A tryptophan juts from a helix into a largely hydrophobic pocket of the target, a polyketide cyclase / dehydrase and lipid transport protein from Nonomuraea. The binder is a nanobody, numbered sequentially along its chain. All structures and binding effects here are computed, with none measured in a laboratory.

The target: MYAYEHALDTTAPAAAVWARYAAVNDWTAWDTGLLQVDLEGPFEVGTEGTMTPAGQHTVRFRIVELVTNELFTDETVVAGMTLRFIHRLTETETGTRVVHRVEITGPGAEQIGPAVTSDVPEAMAALVKLAEES

The starting nanobody: QVQLVESGGGLVQAGDSLRLSCAASGLTFPAYFMGWFRQAPGREREFVASIKRDGTPGYGTDSVKGRFAISRDNAKNTMYLQMNSLKPEDTAVYYCAALRSSYLGRAIFYWGQGTQVTVSS

In silico complex, binder last:
């Protein structure tokens, strides 16, 4: 298993960060490599979604954990590997602690893990900046 | 649009060598982690080799390590897989992949269409 975790503090309240996770259709506004992201139902456990990277086939994911304003995990299977993307929010006295964790199981997980997680800190900085501006 | 085009596959005999190429377009190639995966009939696609932005290689199974060598040429936007001492169990469709993180730290895999490698005994 490969695991990676990064933490960041923000002055934004947890609900403001959570709103960014819950606005699934807006994910393409910040990620120009994605043409479309759709959730096939409500933002809750068991709901599946799709992402369409530019020039590529649509990729499926499923929400596997969700506690409003606290925890959101989705899961994708690719090339015999299971990738879990875990997003945790904890209220602090001055805002919110945001923790993103990636867990990869299956053959090749240790070799591709650094690639999958290389931009996580930069992506988190962008996320909290957007949450602070709302 | 991101496009990855593999070439260099073919039919060879056990013990032969092949060199696969992956030409990439529609991305800033030096910024991407690249890899090779393969899929034999009736099996799941499996990891073969990877190469980081800085050229550091990684390999899957012990049978691949020492026989295969991955490299990249950022000036040509091309990744290579040198396959030596080929064995019948190396028979598969070989896929080029480019990987990046997205907004929520998600893995996004860009795939090529694949090139067939067939190794006869």
């Amino acid at each position: 298993m490969y695991a990676y975790e990064h933490a960041l503090d923000t002055t934004a309240p947890a609900a403001a960060v959570w709103a960014r996770y819950a606005a699934v259709n807006d994910w393409t506004a910040w990620d120009t490599g994605l043409l479309q992201v759709d959730l096939e139902g409500p933002f809750e456990v068991g709901t599946e979604g799709t992402m369409t990277p530019a020039g590529q086939h649509t990729v499926r994911f499923r929400i596997v954990e969700l506690v409003t304003n606290e925890l959101f995990t989705d899961e994708t299977v690719v090339a015999g590997m299971t990738l879990r993307f875990i997003h945790r929010l904890t209220e602090t006295e001055t805002g919110t602690r945001v923790v993103h964790r990636v867990e990869i199981t299956g053959p090749g997980a240790e070799q591709i893990g650094p690639a999958v997680t290389s931009d996580v800190p930069e992506a988190m900085a962008a996320l909290v900046k957007l949450a602070e501006e709302s | 649009q991101v496009q990855l085009v593999e070439s260099g596959g073919g039919l060879v005999q056990a013990g032969d060598s092949l060199r696969l190429s992956c030409a990439a377009s529609g991305l800033t190639f030096p910024a991407y982690f690249m890899g090779w995966f393969r899929q034999a009939p009736g099996r799941e696609r499996e990891f073969v080799a990877s190469i980081k932005r800085d050229g550091t290689p990684g390999y899957g199974t012990d049978s691949v390590k020492g026989r295969f060598a991955i490299s990249r040429d950022n000036a040509k936007n091309t990744m290579y897989l040198q396959m030596n001492s080929l064995k019948p169990e190396d028979t598969a469709v070989y896929y080029c992949a480019a990987l990046r993180s997205s907004y929520l730290g998600r893995a996004i895999f860009y795939w090529g269409q694949g090139t067939q490698v067939t190794v006869s005994s």

That tryptophan is target Trp27, and the nanobody's CDR3 loop reaches in to meet it, while framework phenylalanines lean on target Met81 and Ile112. Every swap is made in the binder, on the best design so far, called the incumbent.

What happens to binding with phenylalanine 33 to tyrosine, alanine 107 to valine and isoleucine 108 to valine? It is predicted to weaken, so the start stays. Binder Val107 adds target Leu83 and Phe85, Val108 keeps its partners, and Tyr33 trades target Ile112 for Pro114. These contacts don't explain the decline.

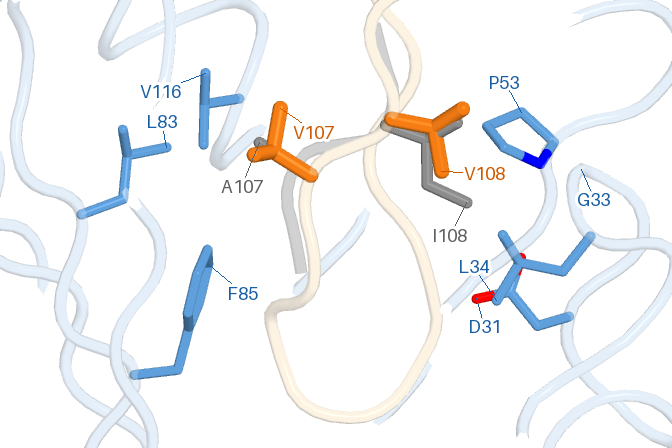
The valine swaps at 107 and 108, old side chains gray and new orange, with target residues including Leu34, Pro53 and Phe85 in blue. These views use one predicted model apiece and draw its polar contacts as dashes; the discussion ignores those that don't recur across predictions.

Is serine 101 to threonine with tyrosine 103 to phenylalanine an upgrade? Yes, a large predicted one, and both are kept. In CDR3, Thr101 gains hydrogen bonds to the backbone of target Val116 and Asp119 and rests against Val120. Binder Phe103 leaves target Trp27 and lies among Trp30, Leu127 and Leu130, a greasy patch that plausibly prefers a ring without a hydroxyl.

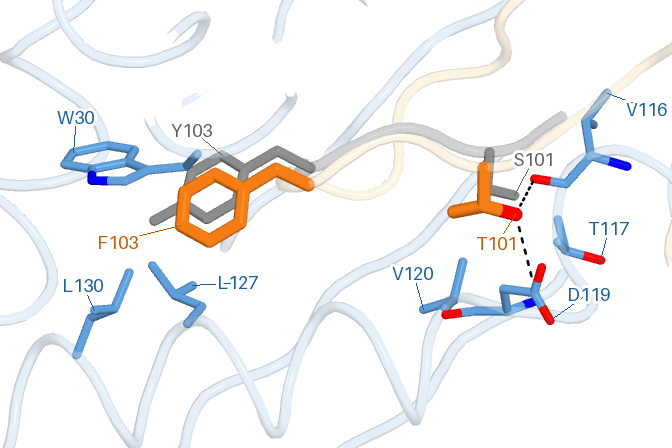
The swaps to Thr101 and Phe103, with target Trp30, Val116, Asp119 and Leu130.

Do glycine 58 to alanine, leucine 99 to isoleucine and arginine 106 to glutamine make an improvement or a regression? A predicted improvement, and the new incumbent. Ala58 in CDR2 settles against target Gln111, while binder Ile99 retains target Ala115 and Val116. Binder Gln106 replaces a salt bridge to target Asp74 with a hydrogen bond. No swap can be credited alone.

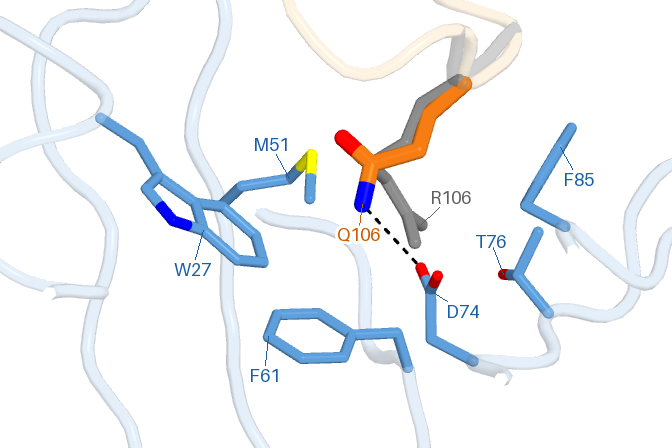
Arginine 106 to glutamine, with target Met51, Asp74 and Phe85.

Is binding lost with phenylalanine 103 to aspartate and glutamine 106 to serine? Yes, predicted binding falls steeply. Binder Asp103 only grazes the patch the ring filled, and Ser106 loses the bond to target Asp74. A charge among hydrophobic side chains is probably costly.

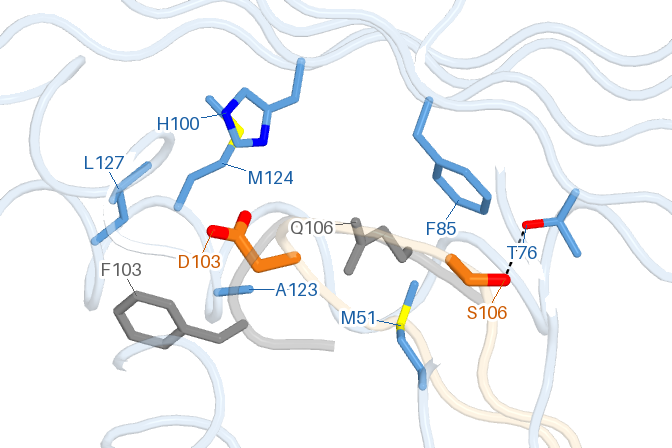
The swaps to Asp103 and Ser106, with target Met51, Ala123 and Leu127.

How does the design with serine 102 to arginine and tyrosine 110 to leucine fare? Its modelled binding is badly impaired. Binder Arg102 forms a salt bridge with target Asp31, but binder Phe103 loses its backbone hydrogen bond to that residue. Binder Leu110 still meets target Pro53 and Gln56, perhaps less snugly than a ring.

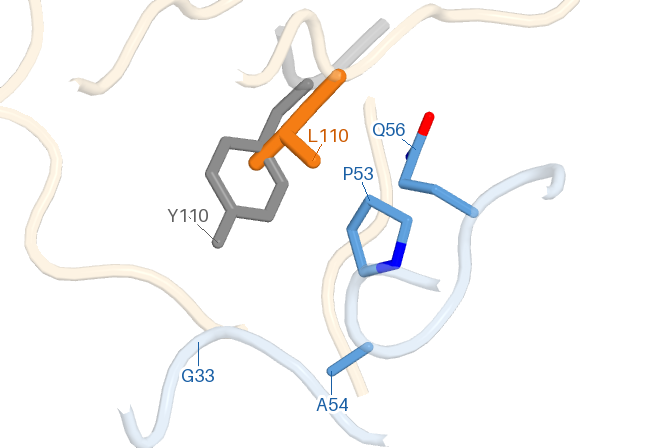
Tyrosine 110 to leucine, with target Pro53 and Gln56.

Do phenylalanine 33 to tryptophan, leucine 104 to phenylalanine and glutamine 106 to asparagine upgrade the incumbent? No, they are a predicted downgrade. Binder Trp33 adds a hydrogen bond to target Ser118, and Asn106 keeps the one to target Asp74. Binder Phe104 holds target Trp27 but gives up Tyr21 and Leu127, suggesting an imperfect fit in this version of the loop.

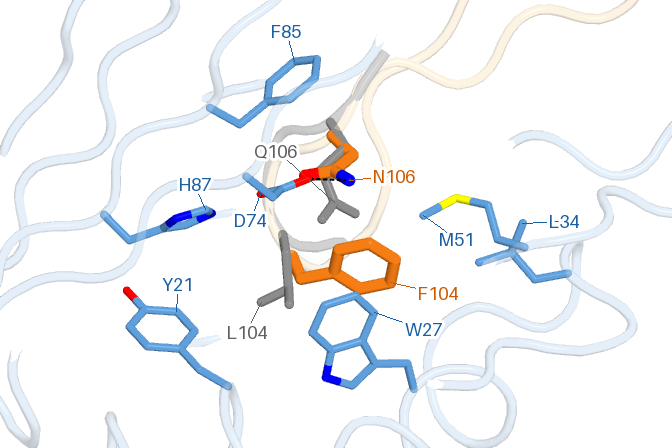
The swaps to Phe104 and Asn106, with target Tyr21, Trp27 and Asp74.

Are phenylalanine 33 to tryptophan, lysine 52 to serine and glutamine 106 to asparagine a step forward or back? Neither; predicted binding is on par, and the incumbent stays. Binder Ser52 lets go of target Pro114, while Trp33 adds target Ser118 and Asn106 still bonds to target Asp74. The swaps shared with the previous design seem tolerable, casting suspicion on Phe104 there, though position 52 also differs.

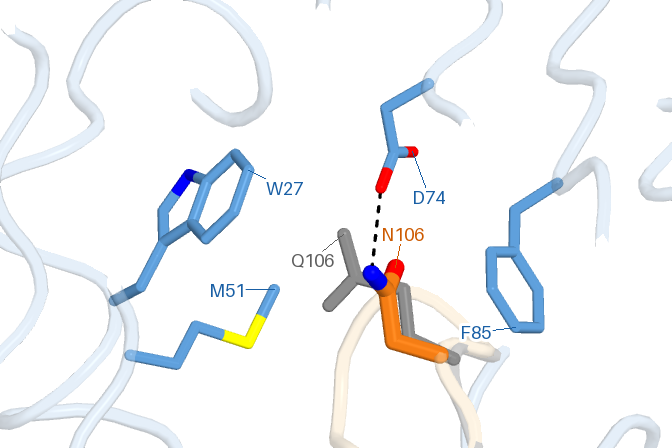
Glutamine 106 to asparagine, with target Met51, Asp74 and Phe85.

Does binding decline with phenylalanine 33 to tyrosine and lysine 52 to arginine? No, it is predicted to hold, though neither swap is adopted. Tyr33 in CDR1 adds target Ser118, and Arg52 in CDR2 leans on target Pro114 as lysine did. This helix surface appears to accept similar side chains.

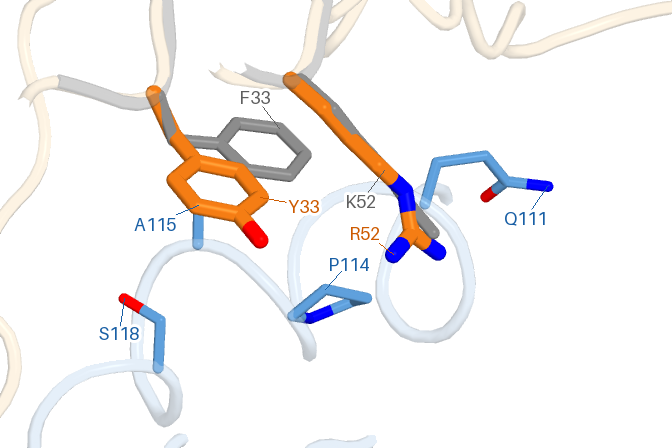
The swaps to Tyr33 and Arg52, with target Pro114, Ala115 and Ser118.

What comes of serine 102 to asparagine, phenylalanine 103 to tyrosine and alanine 107 to lysine? Much weaker predicted binding. Binder Asn102 remains loosely engaged, and Tyr103 loses target Leu127 and the backbone bond to Asp31. Binder Lys107 pairs with target Asp119 but brings charge near Leu83 and Phe85, where shedding water may cost more than the salt bridge repays.

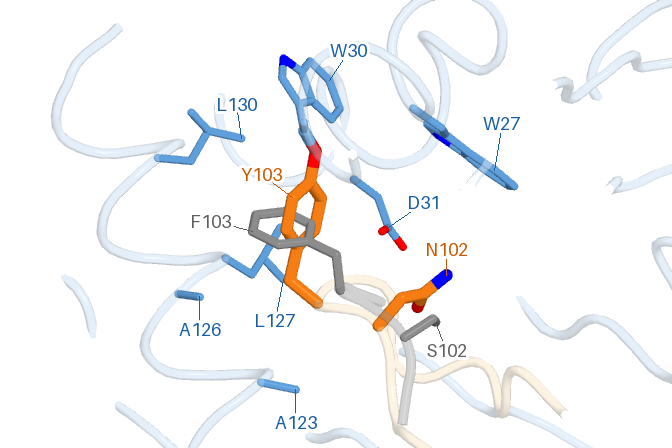
The swaps to Asn102 and Tyr103, with target Trp30, Asp31 and Leu127.

Is serine 102 to lysine with phenylalanine 109 to tryptophan an upgrade? No, it is a large computed downgrade. Binder Lys102 reaches target Leu34 and Met51, and Trp109 adds target Ile112. Yet hydrogen bonds to target Asp31 and Gln111 vanish, as though the extra bulk displaces the nanobody.

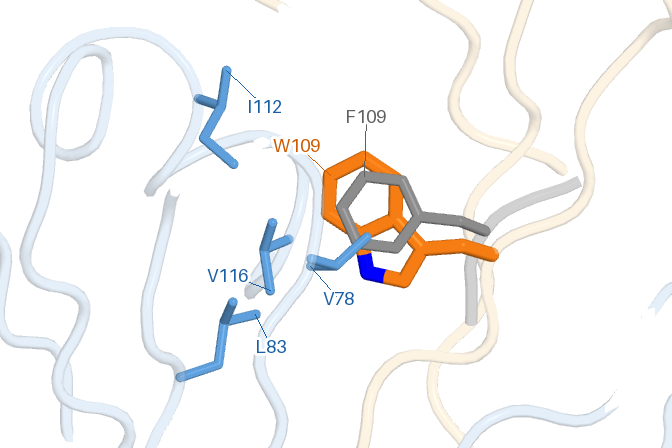
Phenylalanine 109 to tryptophan, with target Val78 and Ile112.

Do threonine 101 to isoleucine, serine 102 to threonine and phenylalanine 109 to isoleucine bring improvement or regression? A severe predicted regression. The nanobody cannot be placed reliably, so there are no new contacts to read. Isoleucine lacks the hydroxyl that binder Thr101 offered to target Val116, one possible cause.

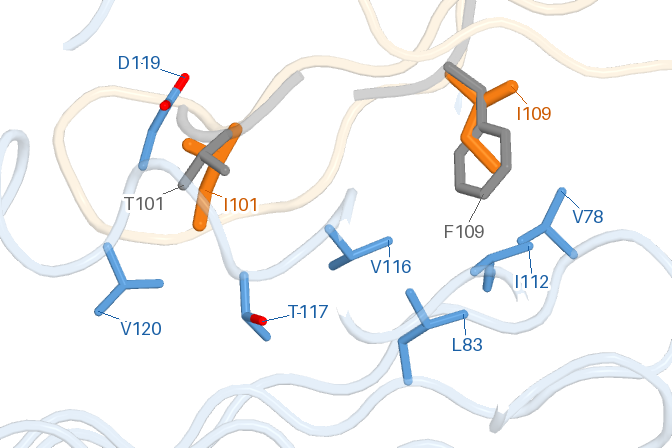
The isoleucine swaps at 101 and 109, with target Val78, Val116 and Asp119.

Is binding lost with isoleucine 108 to leucine and tyrosine 110 to serine? Yes, it is expected to decline. Binder Leu108 adds target Met51 and Val59, but Ser110 merely brushes target Pro53 and Gln56. The missing ring may outweigh the added packing.

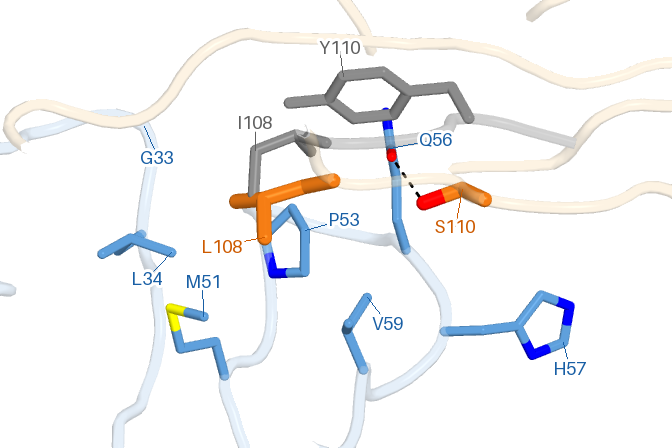
The swaps to Leu108 and Ser110, with target Met51, Pro53 and Gln56.

How does binding respond to threonine 101 to serine, glutamine 106 to serine and isoleucine 108 to leucine? It drops sharply in the prediction. Binder Ser101 bonds to target Asp119 but loses the Val116 backbone bond and the Val120 contact. Binder Ser106 switches from target Asp74 to Thr76, and Leu108 adds target Leu34. The smaller serines may leave the pocket underfilled.

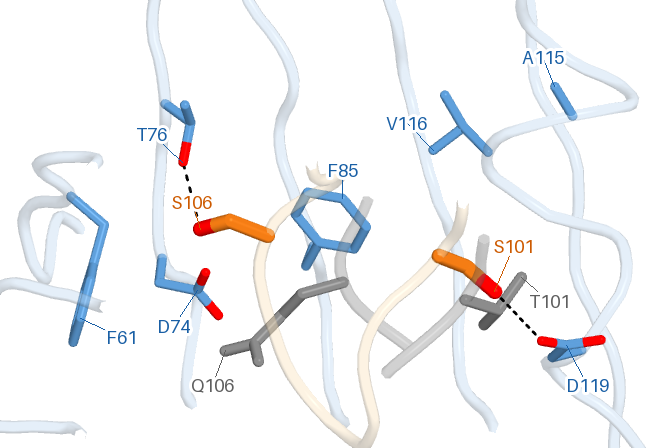
The serine swaps at 101 and 106, with target Asp74, Thr76, Val116 and Asp119.

Does serine 102 to lysine with glycine 105 to methionine beat the incumbent? No, it is predicted to bind far worse. Binder Lys102 meets target Trp30, while Met105 finds little purchase. Binder Thr101 loses its packing against target Asp119 and Val120, and the backbone bond to target Asp31 breaks. Long side chains probably distort this turn.

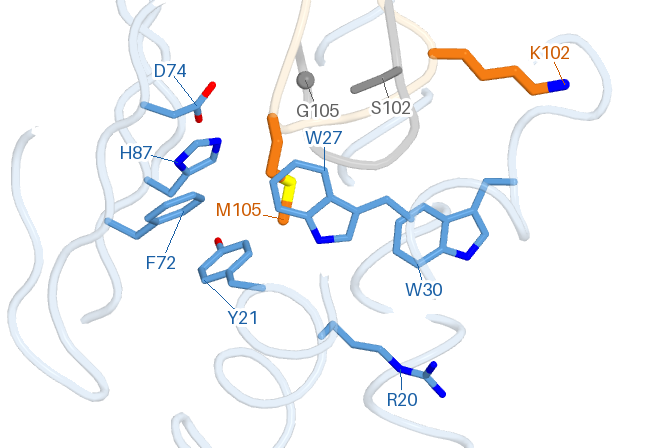
The swaps to Lys102 and Met105, with the old binder laid onto the new pose, beside target Trp30, Asp74 and His87.

Are serine 102 to glycine, leucine 104 to phenylalanine and glutamine 106 to asparagine an improvement or a regression? A predicted improvement, and all are kept. Binder Phe104 trades target Tyr21 for Arg20 and Trp30 while retaining Trp27 and Leu127. Binder Asn106 rests on target Phe85 without bonding to Asp74. Binder Gly102 makes scant contact, but its flexibility may help seat the ring. That is unproven, since the earlier Phe104 design also differed at position 33.

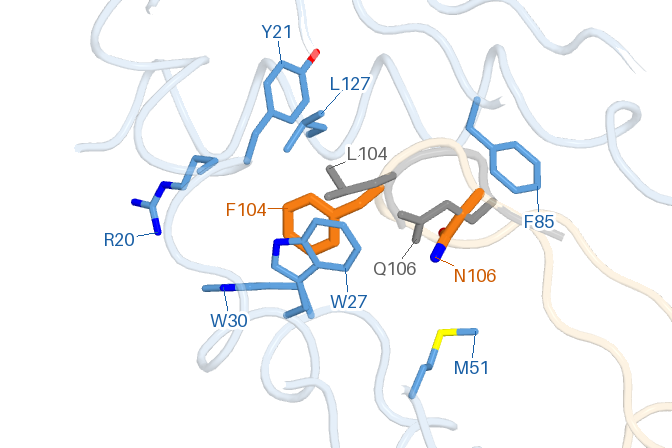
The swaps to Phe104 and Asn106, with target Arg20, Trp27, Trp30 and Phe85.

Is binding lost with phenylalanine 104 to leucine, asparagine 106 to aspartate and tyrosine 110 to tryptophan? Yes, the predicted loss is large. Binder Leu104 regains target Tyr21 but surrenders Arg20 and Trp30. Binder Asp106 sits close to target Asp74, where like charges probably repel. A new hydrogen bond from binder Trp110 to the backbone of target Ala54 does not rescue the design.

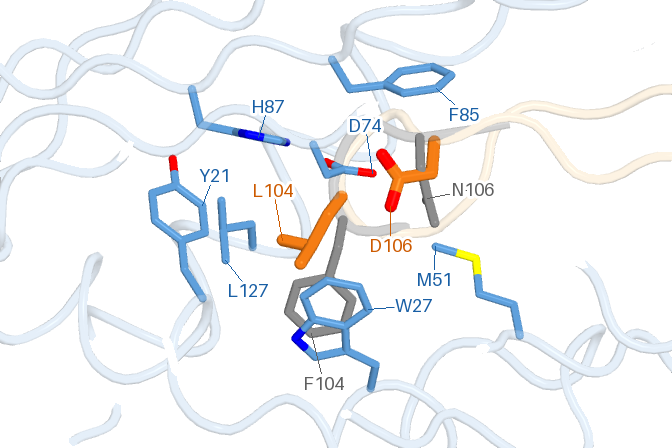
The swaps to Leu104 and Asp106, with target Tyr21, Trp27 and Asp74.

The best design overall therefore carries Ala58, Ile99, Thr101, Gly102, Phe103, Phe104 and Asn106. It is predicted to bind far better than the start, with a confidently modelled interface.

Its sequence: QVQLVESGGGLVQAGDSLRLSCAASGLTFPAYFMGWFRQAPGREREFVASIKRDGTPAYGTDSVKGRFAISRDNAKNTMYLQMNSLKPEDTAVYYCAAIRTGFFGNAIFYWGQGTQVTVSS

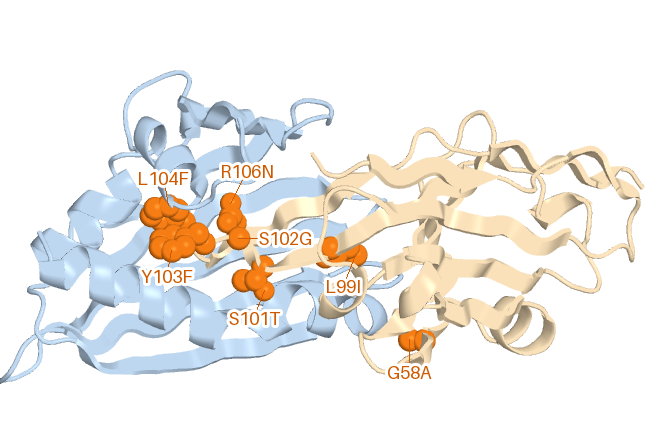
The whole final complex, target pale blue and binder pale orange, with side chains changed from the start as orange spheres.

What does this target want from a binder? The predictions favor a CDR3 that fills the hydrophobic pocket: phenylalanines at 103 and 104 against target Trp30 and Leu127, and threonine at 101 bonding to the helix backbone at target Val116 and Asp119. They favor small residues at binder 102, 105 and 107, and a neutral amide at 106. Phe104 prospers only in the design with Gly102, so the two are best carried together.

Around that core, the predictions favor keeping binder Ile108, Phe109 and Tyr110 over target Pro53, Val78 and Gln56, with Ala58, Ile99 and framework Phe47 along the target helix from Gln111 to Val116. Binder positions 33 and 52 show some latitude. The predictions disfavor aspartate at 103 or 106, lysine at 107, bulk at 102 or 105, and serine at 101, 106 or 110, though each was judged alongside other swaps.